The target is an integron gene cassette protein from Corallococcus.

Target sequence: MAVYSVAHLGGEFEQGPLSDIFDKLWRELECSDGEHQTVSVKHETEWCLSLYPSGRLVWENVEEDVAPRHMMGVSRETVMALWTALSEGNLSLIDQQPWGSGYGRDVIVIRDGQDAQ

Starting binder: SLEEAIIAALREEAKINKNLIFKIEKEGDKILVEAYDKKKKERVLNIAIEDSPEKRESEIKKLIEELKKAGVSDKTLELLKKKLINLGISLQ

Modelled complex:
Amino acid sequence: MAVYSVAHLGGEFEQGPLSDIFDKLWRELECSDGEHQTVSVKHETEWCLSLYPSGRLVWENVEEDVAPRHMMGVSRETVMALWTALSEGNLSLIDQQPWGSGYGRDVIVIRDGQDAQ
Amino acid sequence: SLEEAIIAALREEAKINKNLIFKIEKEGDKILVEAYDKKKKERVLNIAIEDSPEKRESEIKKLIEELKKAGVSDKTLELLKKKLINLGISLQ
Repeated sequence: MAVYSVAHLGGEFEQGPLSDIFDKLWRELECSDGEHQTVSVKHETEWCLSLYPSGRLVWENVEEDVAPRHMMGVSRETVMALWTALSEGNLSLIDQQPWGSGYGRDVIVIRDGQDAQ
Repeated sequence: SLEEAIIAALREEAKINKNLIFKIEKEGDKILVEAYDKKKKERVLNIAIEDSPEKRESEIKKLIEELKKAGVSDKTLELLKKKLINLGISLQ
């Protein structure tokens, strides 16, 4: 049993375990208000799977300066499986996915007075 | 450009605020801005603003308010406003 948290589309934060939460996150994104663009699940090690409306799924550590990875056009079934794996601490299953390098877009990351791509 | 002004202002914020990590990307007519708070261990900003002549002013006002809520300094917010005025964007 792993400790994880979720970030809702509107910014609300909740710690797991939570019933039916991944379906709720998916539905929030489907019904996006146009002002908020992503939902995510984050493991206690700060490894995070963030989902965008385009079906872009980003696999990154939110605190460590390590290269992000992404997949495009990811199905609901795949997202549910990977969020479930993350909630169970099965990071190796997630690492084995056919990730592309980077965010999949030109993203500027700003930390400590520096940016990274 | 609007996204360049946002990036420049947030680079200055990062020099005085080691707690926030920002992400900025442009997607079509939208600029996505995210912020992660290292102390809270949570995302404190997740906003998309539309960069169109009709909506730009109201969208920027929303961004400034959300940045303030996320903990961005008033100094940075004033710098952003100055950069936007230099781009010809009214913030009245």

All structures and binding effects described here are computed predictions; none has been measured.

The first step changes the binder's lysine 18 to proline and glutamate 42 to arginine, giving a better predicted binder that becomes the incumbent. Both positions keep their partners: loop residue 18 rests against the target's Asp112, and residue 42, in strand 3, against its Phe13. Proline may stiffen the loop, and arginine may suit an aromatic neighbour and an acidic target, but neither change is tested alone.

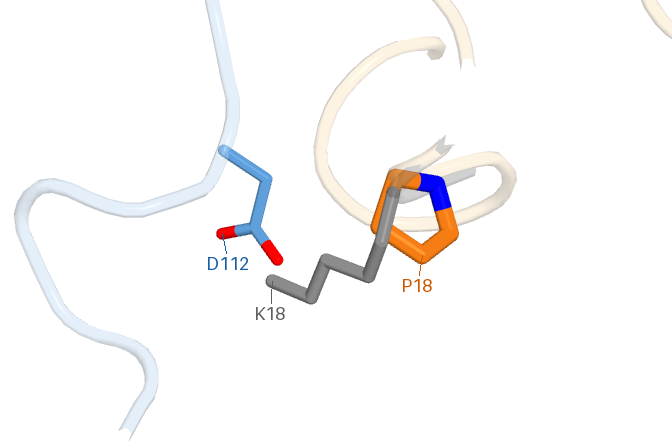
Lysine 18 to proline beside the target's Asp112, with the old side chain gray, the new one orange and target residues blue. Dashes in these pictures mark polar contacts in a single prediction; some don't hold up in repeat predictions, and the text doesn't count them.

Next, arginine 42 to tryptophan with arginine 43 to phenylalanine makes a poorer predicted binder. Trp42 spreads from the target's Phe13 onto its Ser5, Val6 and Lys42. Phe43 meets the target's Val62 but gives up arginine's contact with Thr38 and hydrogen bond to Ser50. The added aromatic surface apparently does not repay the lost polar interactions.

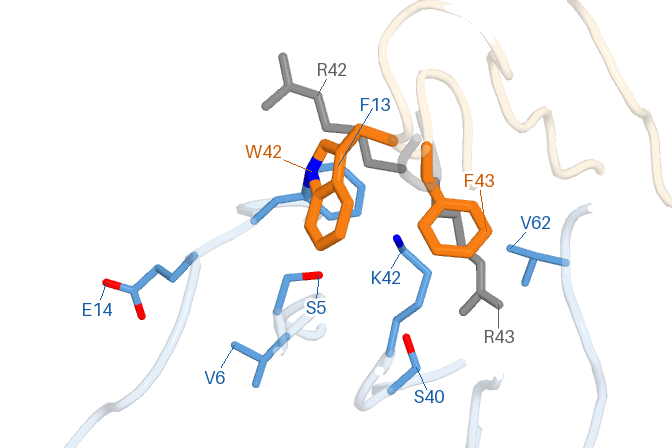
Arginine 43 to phenylalanine and arginine 42 to tryptophan, with target residues including Phe13, Lys42 and Val62.

Changing phenylalanine 22 to leucine and asparagine 46 to methionine also yields a poorer predicted binder. In strand 1, Leu22 keeps the backbone hydrogen bond to the target's Ile110 but no longer packs against it. In strand 3, Asn46 hydrogen-bonds to the target backbone at Leu9, Gln37 and Thr38, whereas methionine, lacking an amide, merely leans on Thr38. Either loss could matter.

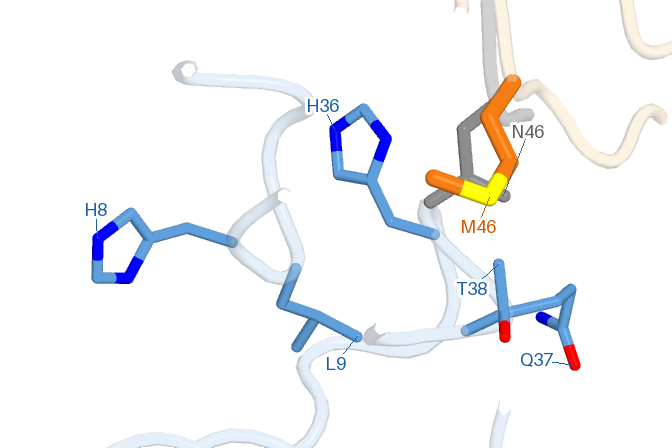
Asparagine 46 to methionine, near the target's Leu9, Gln37 and Thr38.

With serine 52 to glutamate and aspartate 74 to glutamate, the design is a better predicted binder, and both changes join the incumbent. Neither position, one in a loop and one in helix 3, has a lasting contact with the target before or after. Elsewhere, the binder's Tyr36 gains packing against the target's Lys42 and Glu63, and the binder's Lys41 regains a salt bridge to Glu46. Any effect is presumably indirect; the contacts do not show how it arises.

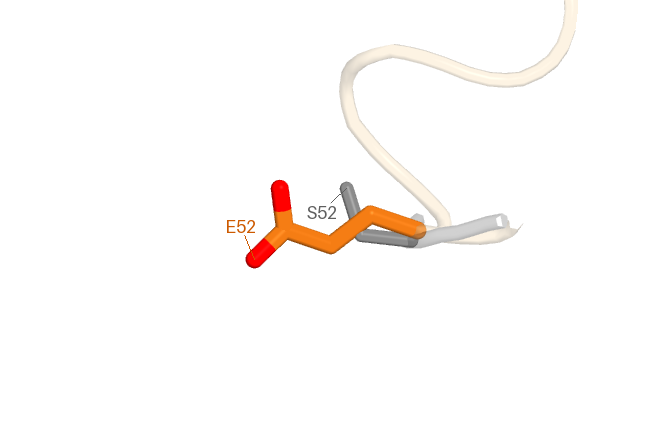
Serine 52 to glutamate, with no target residue near enough to draw.

Alanine 14 to glutamine, paired with asparagine 46 to histidine, produces a much poorer predicted binder. Gln14, in helix 1, reaches beyond the target's Arg111 to Ile110 and Asp112. His46 keeps the backbone bonds to the target's Gln37 and Thr38 but loses the one to Leu9, and the binder's Lys41 loses both its salt bridges. The larger side chains may be pushing a close fit out of alignment.

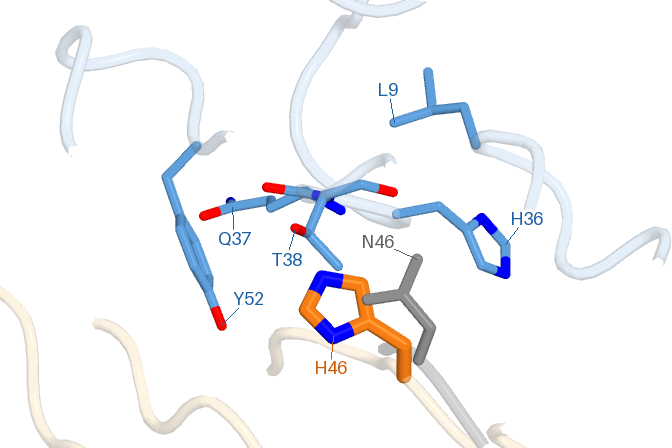
Asparagine 46 to histidine, among the target's Leu9, His36, Gln37 and Thr38.

The following step takes isoleucine 7 to phenylalanine and leucine 10 to tryptophan, and the result is a far poorer predicted binder. Both lie in helix 1. Phe7 extends from the target's Ile108 to Ile110, and Trp10 presses on Ile110, which leucine only grazed. The binder's Arg11 loses its own contact with Ile110, suggesting that this hydrophobic patch has little room for two added rings.

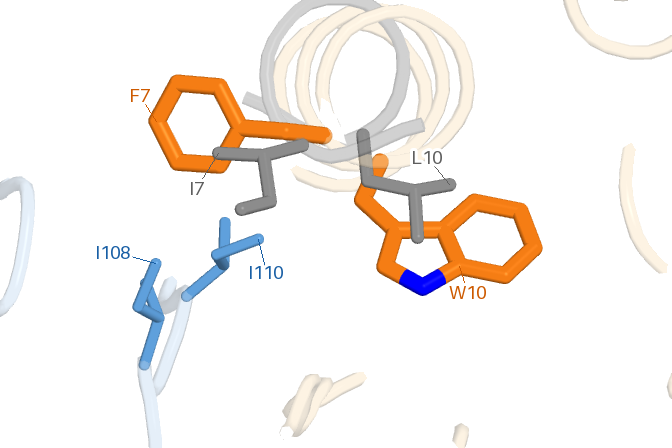
Isoleucine 7 to phenylalanine and leucine 10 to tryptophan, beside the target's Ile108 and Ile110.

A step combining phenylalanine 22 to methionine and tyrosine 36 to phenylalanine gives a poorer predicted binder. Met22 preserves both the backbone bond and the packing with the target's Ile110. Phe36, in strand 2, still touches the target's Lys42 and Val62, but without a hydroxyl it cannot hydrogen-bond to Lys42, Glu46 or Glu63. That is the visible loss, though methionine may also fit less snugly than a ring.

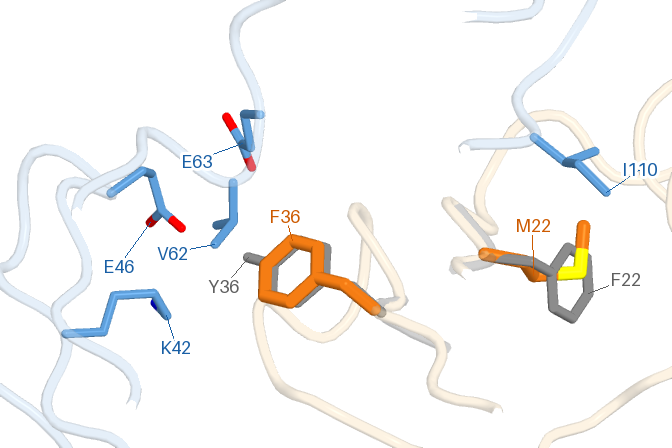
Tyrosine 36 to phenylalanine and phenylalanine 22 to methionine, with the target's Lys42, Glu46, Val62, Glu63 and Ile110.

Leucine 10 to asparagine plus lysine 30 to leucine likewise leaves a poorer predicted binder. Residue 10 still only brushes the target's Ile110. Lys30, in strand 2, donates a hydrogen bond to the target backbone at Gly34, which leucine's side chain cannot do. Losing that bond may contribute, as may placing asparagine, a weak helix former, in helix 1.

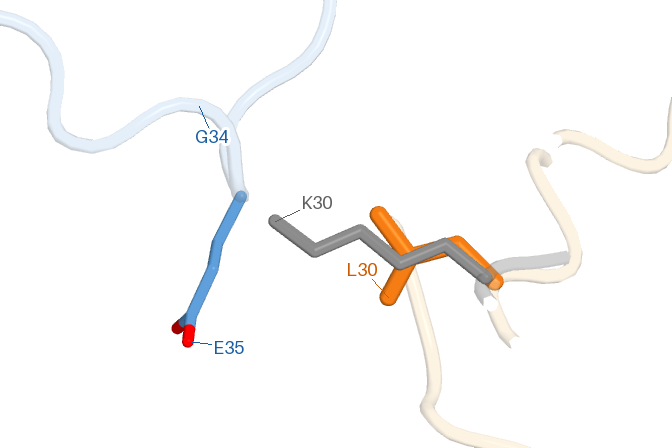
Lysine 30 to leucine, near the target's Gly34 and Glu35.

When proline 18 goes to aspartate and glutamate 25 to lysine, the design is a poorer predicted binder. Asp18 puts a negative charge beside the target's Asp112. In strand 1, Glu25 forms salt bridges with the target's Arg56 and Arg105; lysine loses both, although it finds the backbone of Arg105. The binder's Glu27 also loses its bridge to Arg105. Both changes plausibly work against the local charges.

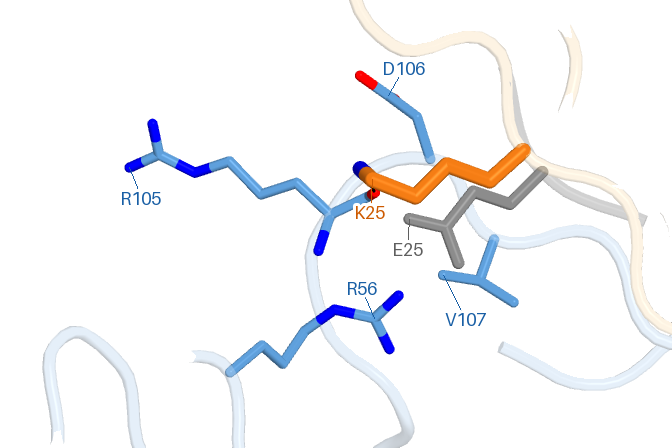
Glutamate 25 to lysine, with the target's Arg56, Arg105 and Val107.

Alanine 48 to valine together with lysine 62 to methionine makes for a poorer predicted binder. Both original residues hold the target's Glu35: Ala48 by a backbone hydrogen bond from strand 3, Lys62 by a salt bridge from helix 2. Val48 instead lies against the target's His36 and Gln37, and uncharged Met62 has no stable partner. Releasing this loop residue twice over is a likely cost.

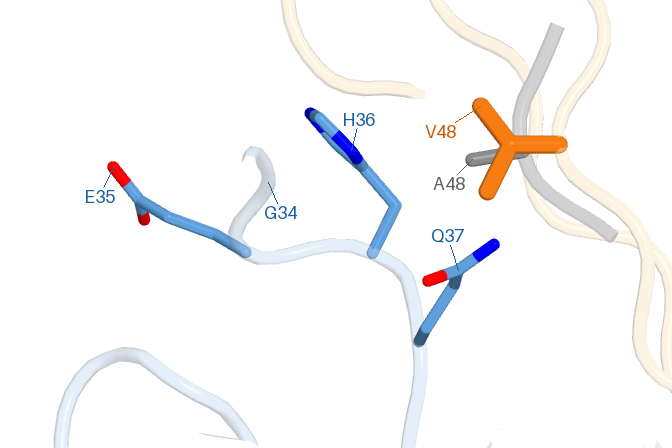
Alanine 48 to valine, alongside the target's Glu35, His36 and Gln37.

Changing glutamate 25 to tyrosine and lysine 30 to threonine results in a much poorer predicted binder. Tyr25 retains packing on the target's Arg105 and Val107 but cannot form the salt bridges to Arg56 and Arg105. Thr30, much shorter than lysine, loses the bond to the target's Gly34. Packing alone seems a weak substitute for these polar links.

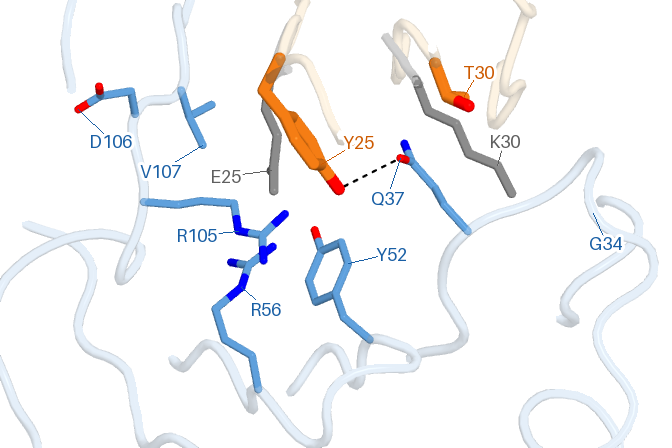
Glutamate 25 to tyrosine and lysine 30 to threonine, with target residues including Gly34, Arg56 and Arg105.

Leucine 32 to tyrosine, made with lysine 41 to valine, gives a far poorer predicted binder. Tyr32, in strand 2, sits on the target's Gln37 just as leucine does. The clearer difference is in strand 3, where Lys41 bridges the target's Glu46 and Glu63 and bonds through the backbone to its Lys42. Short, neutral valine hardly reaches that region, probably leaving the acidic pair without a counter-charge.

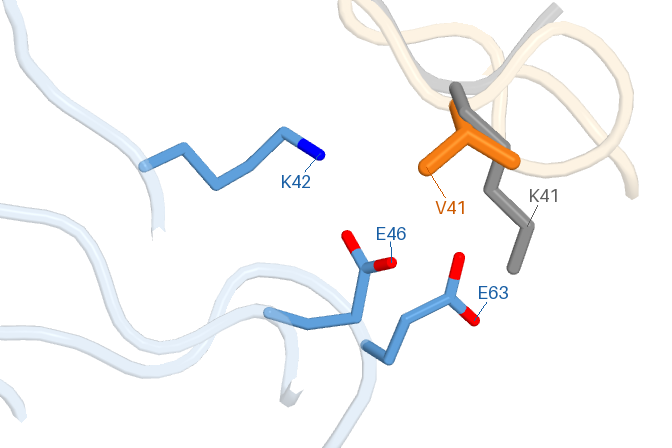
Lysine 41 to valine, facing the target's Lys42, Glu46 and Glu63.

Next come arginine 42 to lysine and isoleucine 47 to arginine, and the design is a poorer predicted binder. The binder's Lys42 stays against the target's Phe13, while Arg47 adds a salt bridge to the target's Glu35, which isoleucine scarcely touched. The contacts do not explain the decline. One possibility is that strand 3 misses isoleucine, whose branched side chain favors strands.

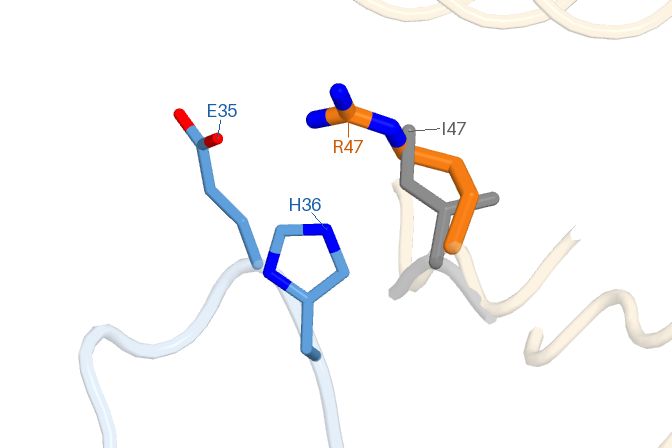
Isoleucine 47 to arginine, near the target's Glu35 and His36.

Proline 18 to arginine with glutamate 25 to aspartate is another poorer predicted binder. Arg18 gains a salt bridge to the target's Asp112, and Asp25 keeps those to its Arg56 and Arg105, but the binder's Glu27 loses its bridge to Arg105. Matching charges is evidently not sufficient; proline's rigidity or glutamate's reach may count too.

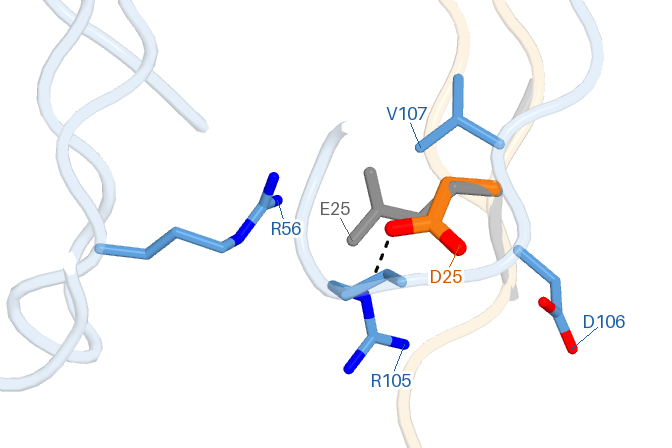
Glutamate 25 to aspartate, with the target's Arg56, Arg105 and Val107.

Taking lysine 38 to asparagine and arginine 42 to tryptophan yields a much poorer predicted binder. Loop residue 38 is only loosely near the target's Glu63 in either form, and Trp42 keeps the contact with its Phe13. However, the binder's Tyr36 loses its hydrogen bond to Glu63 and its packing there and on the target's Lys42. Removing two positive charges near an acidic region may unsettle it.

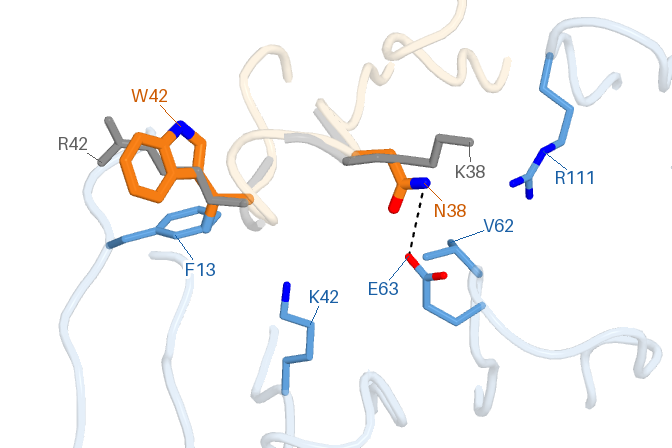
Arginine 42 to tryptophan and lysine 38 to asparagine, with target residues including Phe13, Val62 and Glu63.

Glutamate 27 to arginine and asparagine 46 to alanine together make a far poorer predicted binder. Arg27, in strand 1, trades a salt bridge with the target's Arg105 for a hydrogen bond to Ser54, and brings a positive charge close to Arg56. Ala46 forfeits all of asparagine's bonds to the target backbone. Repulsion and lost hydrogen bonds could both contribute.

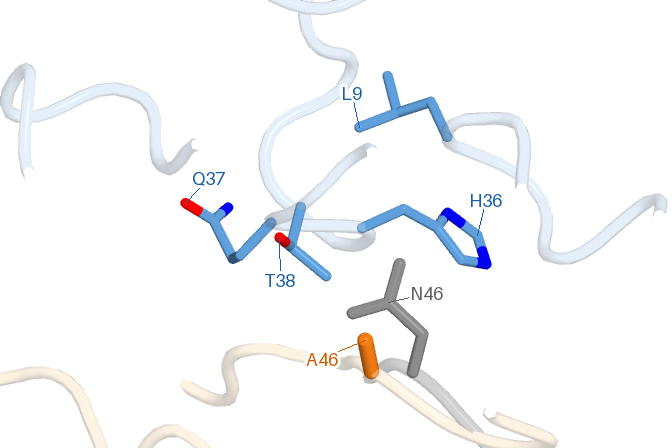
Asparagine 46 to alanine, near the target's Leu9, His36, Gln37 and Thr38.

Isoleucine 21 to tyrosine with tyrosine 36 to aspartate gives an equally good predicted binder, or nearly so, and the incumbent stays. Tyr21, in strand 1, keeps the target's Arg111, adds Val62 and Val109, and hydrogen-bonds to Tyr103. Asp36 loses tyrosine's hydrogen bonds and sits near the like charge of the target's Glu60, while the binder's Lys41 loses its salt bridges. Gains at position 21 may offset these losses, so neither set of lost bonds appears indispensable.

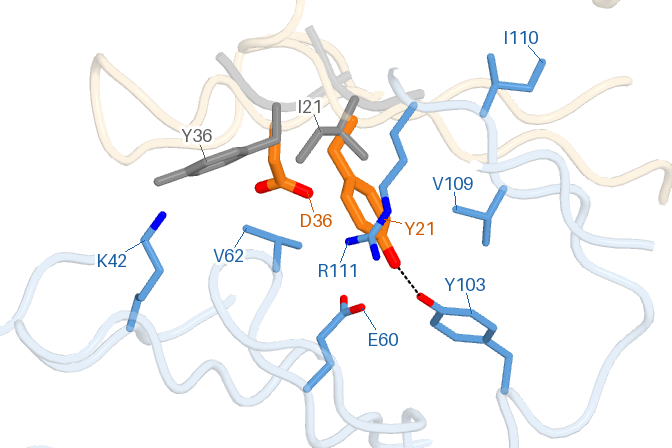
Isoleucine 21 to tyrosine and tyrosine 36 to aspartate, with target residues including Glu60, Val62, Tyr103 and Arg111.

The best design overall is the incumbent from the fourth step, a better predicted binder than the start, with a confidently modelled interface. It carries lysine 18 to proline, glutamate 42 to arginine, serine 52 to glutamate and aspartate 74 to glutamate.

Final binder: SLEEAIIAALREEAKINPNLIFKIEKEGDKILVEAYDKKKKRRVLNIAIEDEPEKRESEIKKLIEELKKAGVSEKTLELLKKKLINLGISLQ

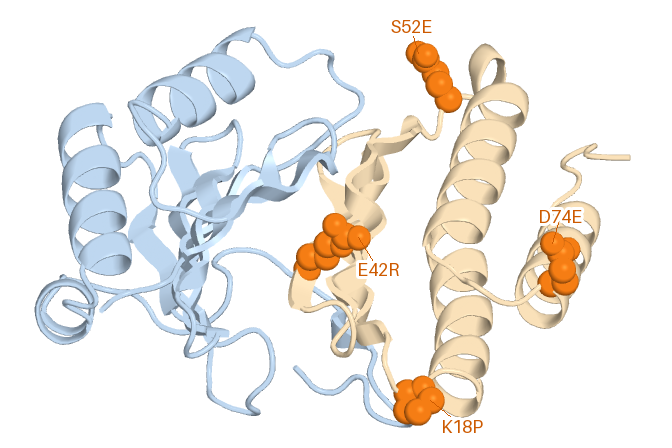
The whole final complex, with the target pale blue, the binder pale orange and the side chains that differ from the start as orange spheres.

Because changes come in pairs, preferences at single positions remain inferences. The predictions favor a binder whose strand 1 pairs, through the backbones of Phe22 and Ile24, with the target's Ile110 and Ile108, with Phe22 and a moderately sized Ile7 covering that patch. They favor complementary charges: binder glutamates at 25 and 27 for the target's Arg56 and Arg105, and binder lysines at 23 for Glu60, at 41 for Glu46 and Glu63, and at 62 for Glu35. The target's exposed backbone suits the binder's Asn46, Arg43, Lys30 and a small Ala48. Proline at 18, arginine at 42 and tyrosine at 36 are worth keeping, although tyrosine at 21 may compensate for losing the last.

The predictions argue against bulkier side chains in helix 1, like charges facing each other, and hydrophobic replacements for hydrogen-bonding residues. An added contact or salt bridge does not by itself make a better predicted binder.